# Side-chain replacements in a minibinder against formylmethanofuran dehydrogenase

The target is formylmethanofuran dehydrogenase from Chloroflexota, possibly a single domain of it.

Target sequence: MSILQSLLEESAAHHNHLCPRQVLGVRMGLLAGNLLGMKLPQTKKLMYTFVESDGCGMGGISTATGCKERRRTLRVLDFGKLAATFVELANGRSLRIYPHPQAREKAIAALPNVRGRWQRQLQAYQFLSDEDLFVVQPVRLTVSMKKIISRPKLRVNCNSCGEEIGNEREIIQNGYTLCRSCAGESYYQIELDPAFTETHESILVPKTNGSMNHVYSNHHHYQQV

Starting binder: MSRTSQLGRELLERLNVVVDAPSGKKEQYEAVAAEFRGRAQNEEDREVVETLVGFFRKQILGQ

The predicted pose of the binder on its target:
Amino acid sequence: MSILQSLLEESAAHHNHLCPRQVLGVRMGLLAGNLLGMKLPQTKKLMYTFVESDGCGMGGISTATGCKERRRTLRVLDFGKLAATFVELANGRSLRIYPHPQAREKAIAALPNVRGRWQRQLQAYQFLSDEDLFVVQPVRLTVSMKKIISRPKLRVNCNSCGEEIGNEREIIQNGYTLCRSCAGESYYQIELDPAFTETHESILVPKTNGSMNHVYSNHHHYQQV
Amino acid sequence: MSRTSQLGRELLERLNVVVDAPSGKKEQYEAVAAEFRGRAQNEEDREVVETLVGFFRKQILGQ
């Protein structure tokens, strides 16, 4: 069994299937290891990876490199791109790798007798060359790796909502420490319509406007602040 | 397309035919795998060949 096949099987086991983006992710991780001269997967925290989207592409990268969010060796930055930056922590060498803009069409064209564009990508990404599939960009980070890999002992509270913020995610705005939600990047608003807050007696119990009591639910309900 | 990528394309086309064969899939799979292993000239070729042979093993042999 080849190194690639072994990693593809491992990645597929975590997702209960193999998809074309997982193949690209595994191949990107292997390419980064080869270019940086590192044996992968690594467990010694010698590589850090920034990924520019989550999902099965990230799963492939994580499988190939051993970089993981739980180990603080991988961070997701939501740019919506299947791209990653691989950092050799010893010296700061950093390579950004992303699929060649032509990679999908090259894969589809390579297998004209295989039915389905999805299946052509899945199969062709396993044999097309790195030069056909990827662009490699030497880069310099605009963030401090020292701060990112330092101990995560610092927690701060949002000056507005009081919630605890970790992992250097606070925003300093006019001298105030804010979470992303309170700084204007919220993806939600507090639901105050009684039709949605009182559909189950056990979970959401607002007694008065402004929060004397609140109850959390894991089922299908809103959290009262 | 590189020589290794062309080898991989050919192997894949052959294995997709075996997947759809009405009978004798195991014997055809093993013959195709042996042929392409014999055509591999370097580590890059062997990696591609073993990757693709491995990808089809469960689908053809049920394992």

Every structure and every effect on binding described here comes from computation rather than experiment.

1. Predicted binding after the binder replacements Gly8→Val/Val48→His/Leu52→Pro deteriorates. In the template (the best design so far, here the starting one), Leu52 rests against target Phe127, which Gly8 and Val48 only graze. The variant has no reliable pose. Proline may disrupt helix 3, but its effect is not isolated.

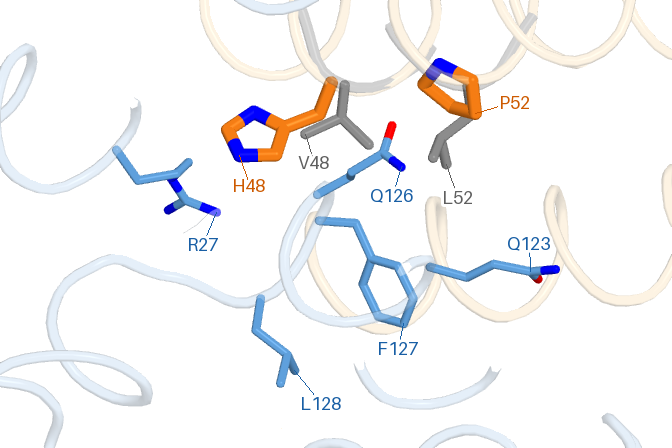
Val48→His/Leu52→Pro laid onto the template's pose near Gln126 and Phe127, with old side chains gray, new ones orange and target residues blue. The close-ups each come from a single predicted structure, whose polar contacts are dashed; the text follows the consensus of the predictions, so the two can differ.

2. When you put Asn16→Gln/Glu50→Ile/Gly54→Tyr into the binder, predicted affinity falls. Asn16 in helix 1 hydrogen-bonds to target Gln123, while Glu50 and Gly54 in helix 3 brush target Ser2 and Gln5. A longer amide might spoil that bond, but the variant's placement is too uncertain to tell.

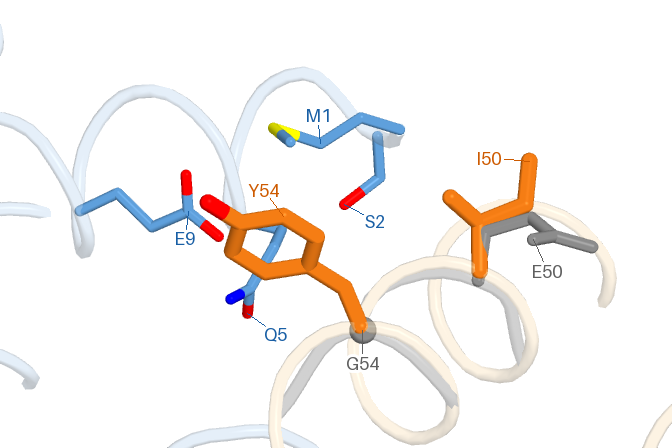
Gly54→Tyr/Glu50→Ile laid onto the template's pose near target Ser2 and Gln5.

3. Next to the template, the Leu12→Ile variant is predicted to bind far better. Both side chains reach from helix 1 to target Leu111, Gln123 and Phe127, so the contacts do not explain the gain. Isoleucine branches closer to the backbone and may fit this patch more snugly. This variant becomes the template.

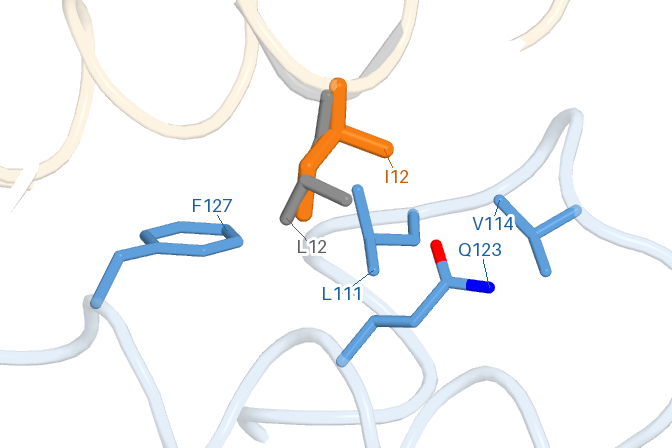
Leu12→Ile among target Leu111, Val114, Gln123 and Phe127.

4. If Arg9→Tyr is made, the binder is expected to bind much worse. Arg9 in helix 1 lies against target Phe127, and with tyrosine no dependable pose emerges. A rigid ring may be unable to lie where the flexible, charged arginine does.

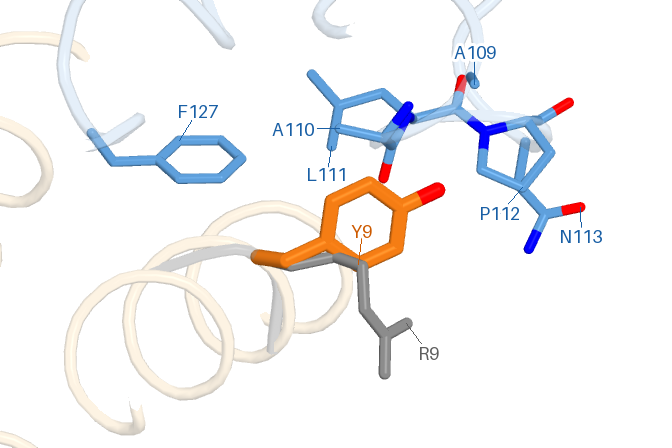
Arg9→Tyr laid onto the template's pose near target Ala110, Leu111 and Phe127.

5. All told, the Arg9→Met/Lys26→Glu variant binds much more weakly in the model and cannot be placed with confidence. Lys26 in helix 2 has no lasting target contact, so suspicion falls on losing Arg9 beside target Phe127. Flexibility alone may not suffice there, although the charge reversal at 26 could also contribute.

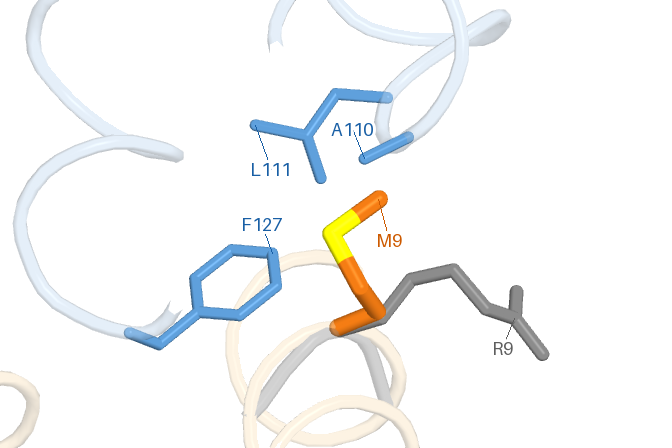
Arg9→Met laid onto the template's pose near target Ala110, Leu111 and Phe127.

6. Computed binding after Arg57→Lys remains comparable. Neither side chain at this helix 3 position consistently touches the target, and the positive charge is preserved. The template keeps Arg57.

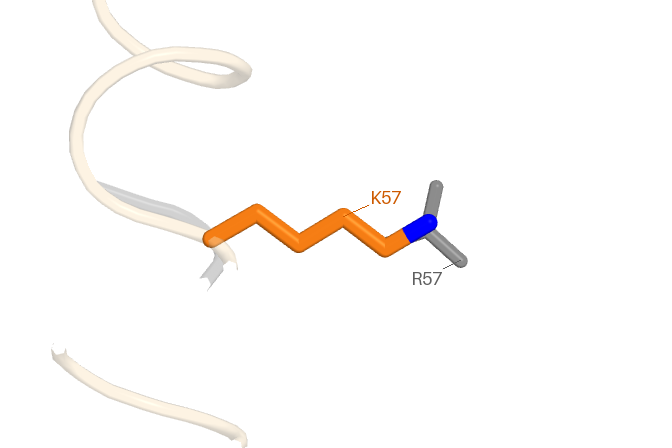
Arg57→Lys, with no target residue near enough to draw.

7. When you put Glu50→Leu into the binder, predicted affinity holds. Both residues lean on target Ser2, suggesting that this contact depends little on charge. The template keeps Glu50.

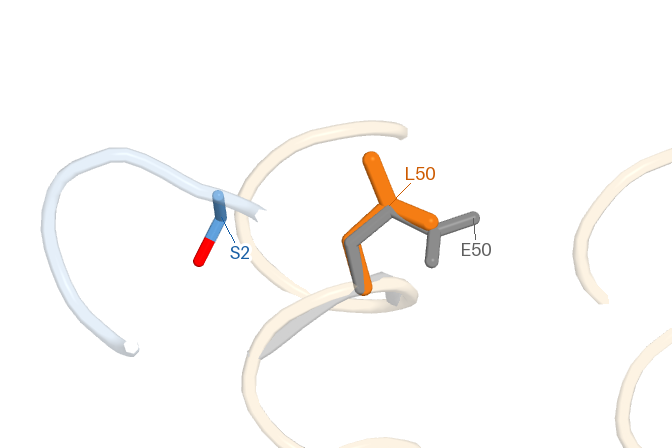
Glu50→Leu beside target Ser2.

8. Next to the template, the Ile12→Val/Thr51→Arg/Phe55→Ile variant is predicted to bind far worse. Val12 retains its partners. In helix 3, Thr51 hydrogen-bonds to target Ser2 and packs against Leu4 and Gln126, whereas Arg51 bonds to the Gln126 backbone but meets the like charge of target Arg27. Phe55 spans target Leu18, Leu122, Gln123 and Gln126, while Ile55 reaches only Leu18. Binder Glu47 also lets go of the target's N-terminus. Repulsion and lost packing plausibly outweigh the contacts gained by binder Arg9, Leu52 and Phe56.

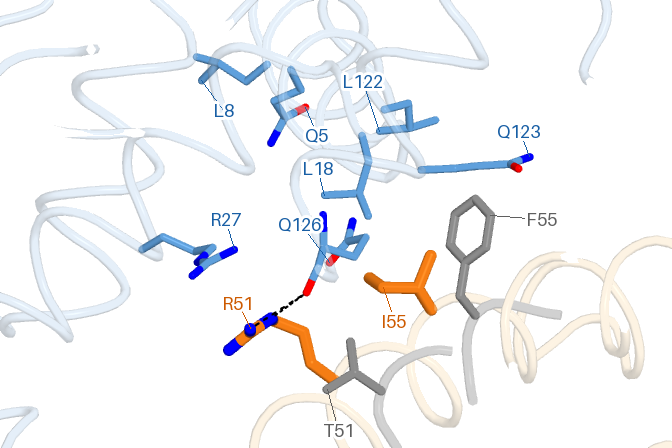
Thr51→Arg/Phe55→Ile near target Leu18, Arg27, Leu122 and Gln126.

9. If Arg9→Trp/Leu52→Glu/Gly54→Tyr is made, the binder is expected to bind worse. Arg9 and Leu52 both pack against target Phe127 in the template, but the variant docks differently. Trp9 lies among target Tyr48, Phe50, Arg75, Leu89 and Met145, Glu52 forms a salt bridge with target Arg72, and Tyr54 meets target Pro152. Attractive individual contacts need not add up to a better interface.

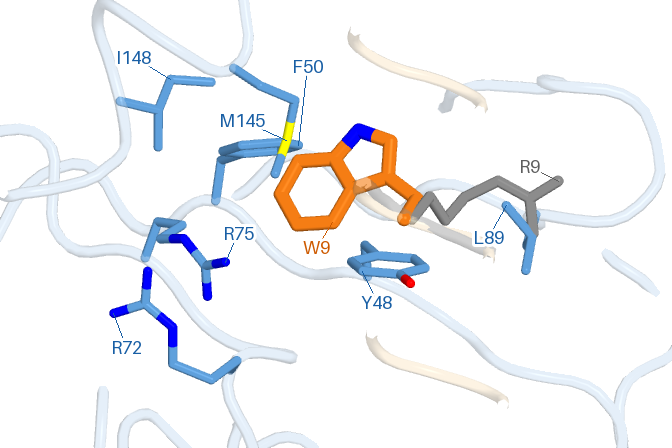
Arg9→Trp near target Tyr48, Phe50, Arg75 and Met145, with the old binder laid onto the new pose.

10. All told, the Ile12→Tyr variant binds more weakly in the model. Tyrosine keeps isoleucine's partners, reaches target Val114 and hydrogen-bonds to target Gln123, while binder Ser2 gains bonds to target Ser129 and Asp132. However, binder Ser5 loses its bond to the target's Phe127 backbone, and binder Thr51 and Phe55 lose target Gln126 and Leu122, respectively. The large ring may nudge the binder out of position.

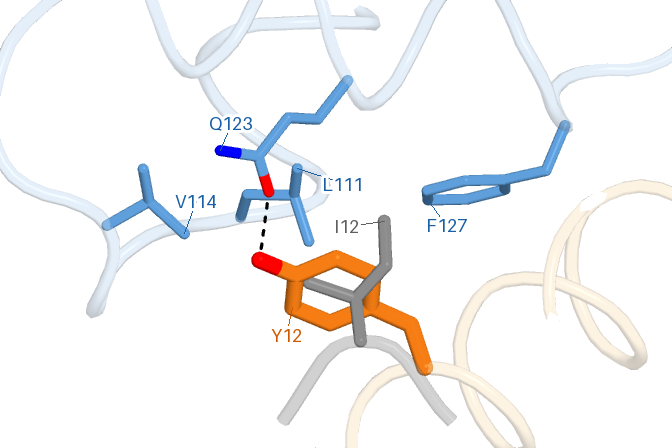
Ile12→Tyr among target Leu111, Val114, Gln123 and Phe127.

11. Predicted binding after Leu52→Lys deteriorates sharply, leaving no trustworthy pose. Leucine offers a nonpolar surface to target Phe127, and burying a charge in its place is probably costly. That reading also fits the earlier variant containing Glu52.

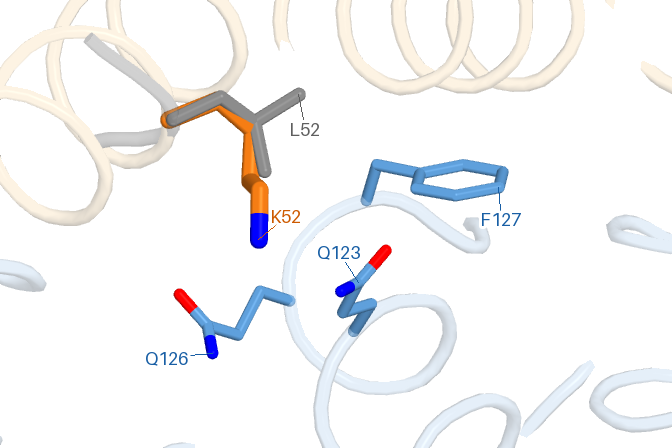
Leu52→Lys near target Gln123, Gln126 and Phe127.

12. When you put Ala40→Val/Glu44→Lys into the binder, predicted affinity rises. Position 40 lies in a loop and 44 in helix 3, and neither steadily contacts the target before or after. Binder Leu52 gains target Gln126, while binder Glu47 and Glu50 lose some contacts with the target's N-terminus. These shifts offer no clear explanation. The variant becomes the template.

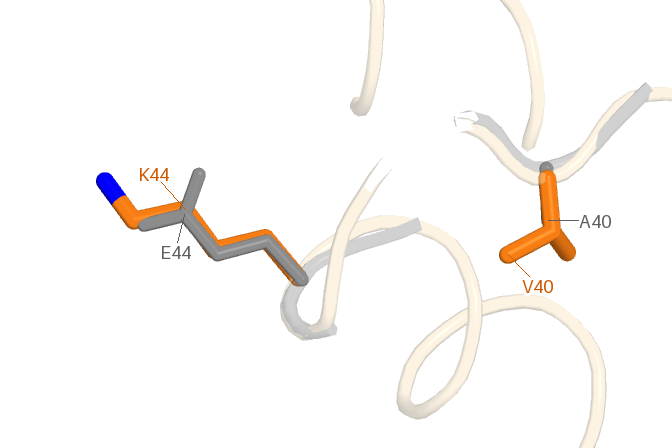
Glu44→Lys/Ala40→Val, with no target residue near enough to draw.

13. Next to the template, the Ser5→Tyr/Thr51→Phe variant is predicted to bind far worse. Ser5 in helix 1 hydrogen-bonds to the backbone of target Phe127, and Thr51 bonds to target Ser2 while nestling against Leu4, Gln5 and Gln126. The variant has no convincing pose. Either ring could crowd a site suited to a small hydroxyl-bearing residue.

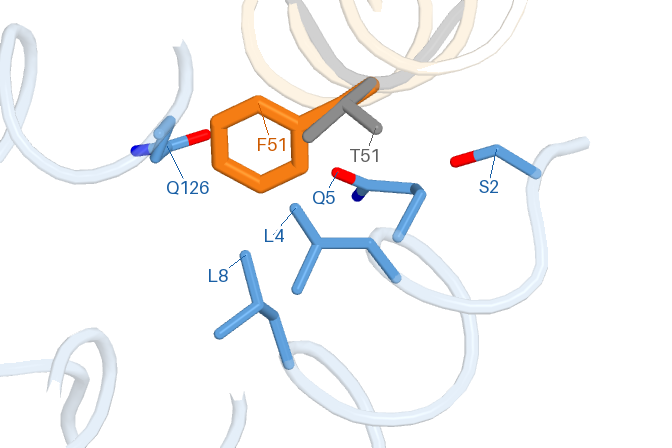
Thr51→Phe laid onto the template's pose near target Ser2, Leu4, Gln5 and Gln126.

14. If Ile12→Thr/Val17→Ala/Arg39→Lys is made, the binder is expected to bind much better. Thr12 keeps the contacts with target Leu111, Gln123 and Phe127, while positions 17 (helix 1) and 39 (helix 2) still make no regular target contact. Binder Ser5 gains a bond to the target's Ser129 backbone, and binder Leu52 loses target Gln126. Threonine's compact, branched shape may suit this partly polar patch, but no single replacement can be credited. The variant becomes the template.

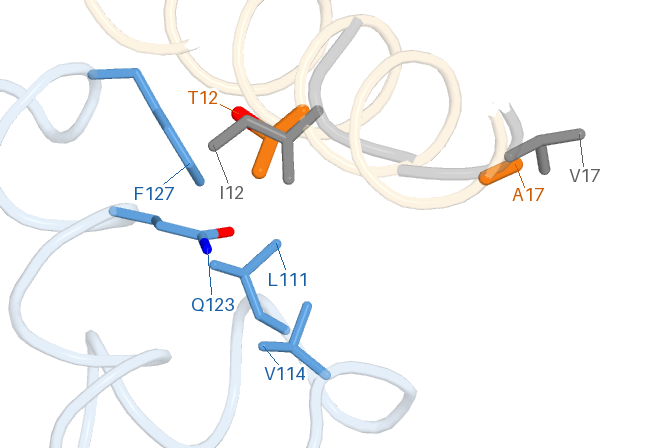
Ile12→Thr/Val17→Ala, with target Leu111, Val114, Gln123 and Phe127.

15. All told, the Arg9→Phe/Glu13→Lys/Glu47→Lys variant binds much more weakly in the model. In the template, Arg9 covers target Ala110 and Phe127, Glu13 skims the target loop around Leu111, and Glu47 hydrogen-bonds to the backbone of target Leu4. The variant's pose is unresolved. Losing Arg9 may again matter, and Lys47 cannot accept a hydrogen bond as glutamate does.

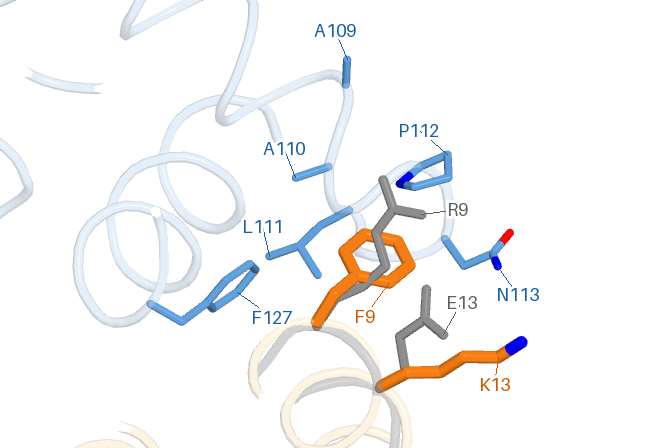
Arg9→Phe/Glu13→Lys laid onto the template's pose near target Ala110, Leu111, Asn113 and Phe127.

16. Computed binding after Glu50→Arg/Phe55→Tyr/Phe56→Met deteriorates. Positions 50 and 56 barely reach the target in either design. Tyr55 keeps target Leu18, Leu122 and Gln126 but loses Gln123, and binder Glu47 trades packing on target Leu4 for a bond to the Ile3 backbone. The added hydroxyl at 55 may fit poorly, though it is not tested alone.

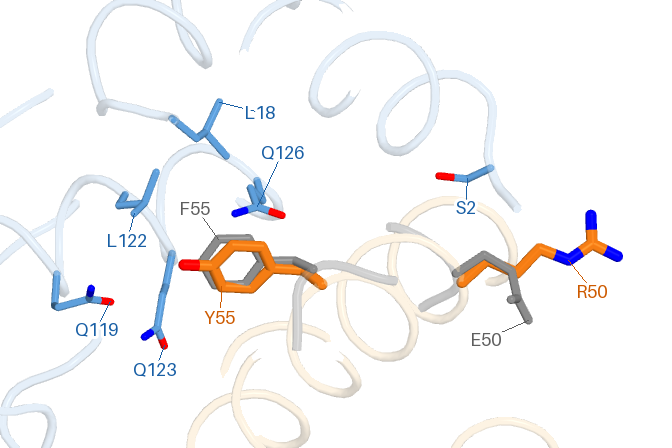
Phe55→Tyr/Glu50→Arg near target Ser2, Leu18, Leu122, Gln123 and Gln126.

The best design overall is variant 14, which carries Leu12→Thr/Val17→Ala/Arg39→Lys/Ala40→Val/Glu44→Lys relative to the start. It is predicted to bind far better than the starting binder, with a confidently modelled interface.

Final binder: MSRTSQLGRELTERLNAVVDAPSGKKEQYEAVAAEFRGKVQNEKDREVVETLVGFFRKQILGQ

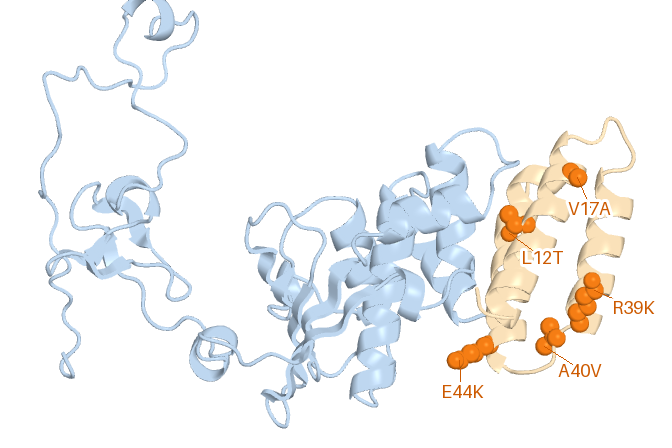
The whole final complex, with the target pale blue, the binder pale orange and side chains that differ from the start as orange spheres.

The predictions favor a binder whose helices 1 and 3 surround target Phe127 with Arg9, Thr12, Val48 and Leu52. Position 12 does best with a compact, β-branched residue, isoleucine or, in combination, threonine. Leucine and tyrosine fare worse, and valine appears only in a weaker combination. Position 52 appears to need a nonpolar, helix-compatible side chain, and Phe55 supplies a broad ring against target Leu18, Leu122, Gln123 and Gln126.

Polar anchors complete the modelled interface: binder Ser5 bonds to the target backbone at Phe127 and Ser129, Asn16 to target Gln123, Glu47 to the target's Leu4 backbone, and Thr51 to target Ser2. These are changed only in combinations, so their individual importance is inferred. Positions 50 and 57 tolerate leucine and lysine, respectively. The predictions argue against replacing Arg9 with an aromatic residue or methionine, placing a charge or proline at 52, and putting bulky residues at 5 or 51, particularly a positive one within reach of target Arg27.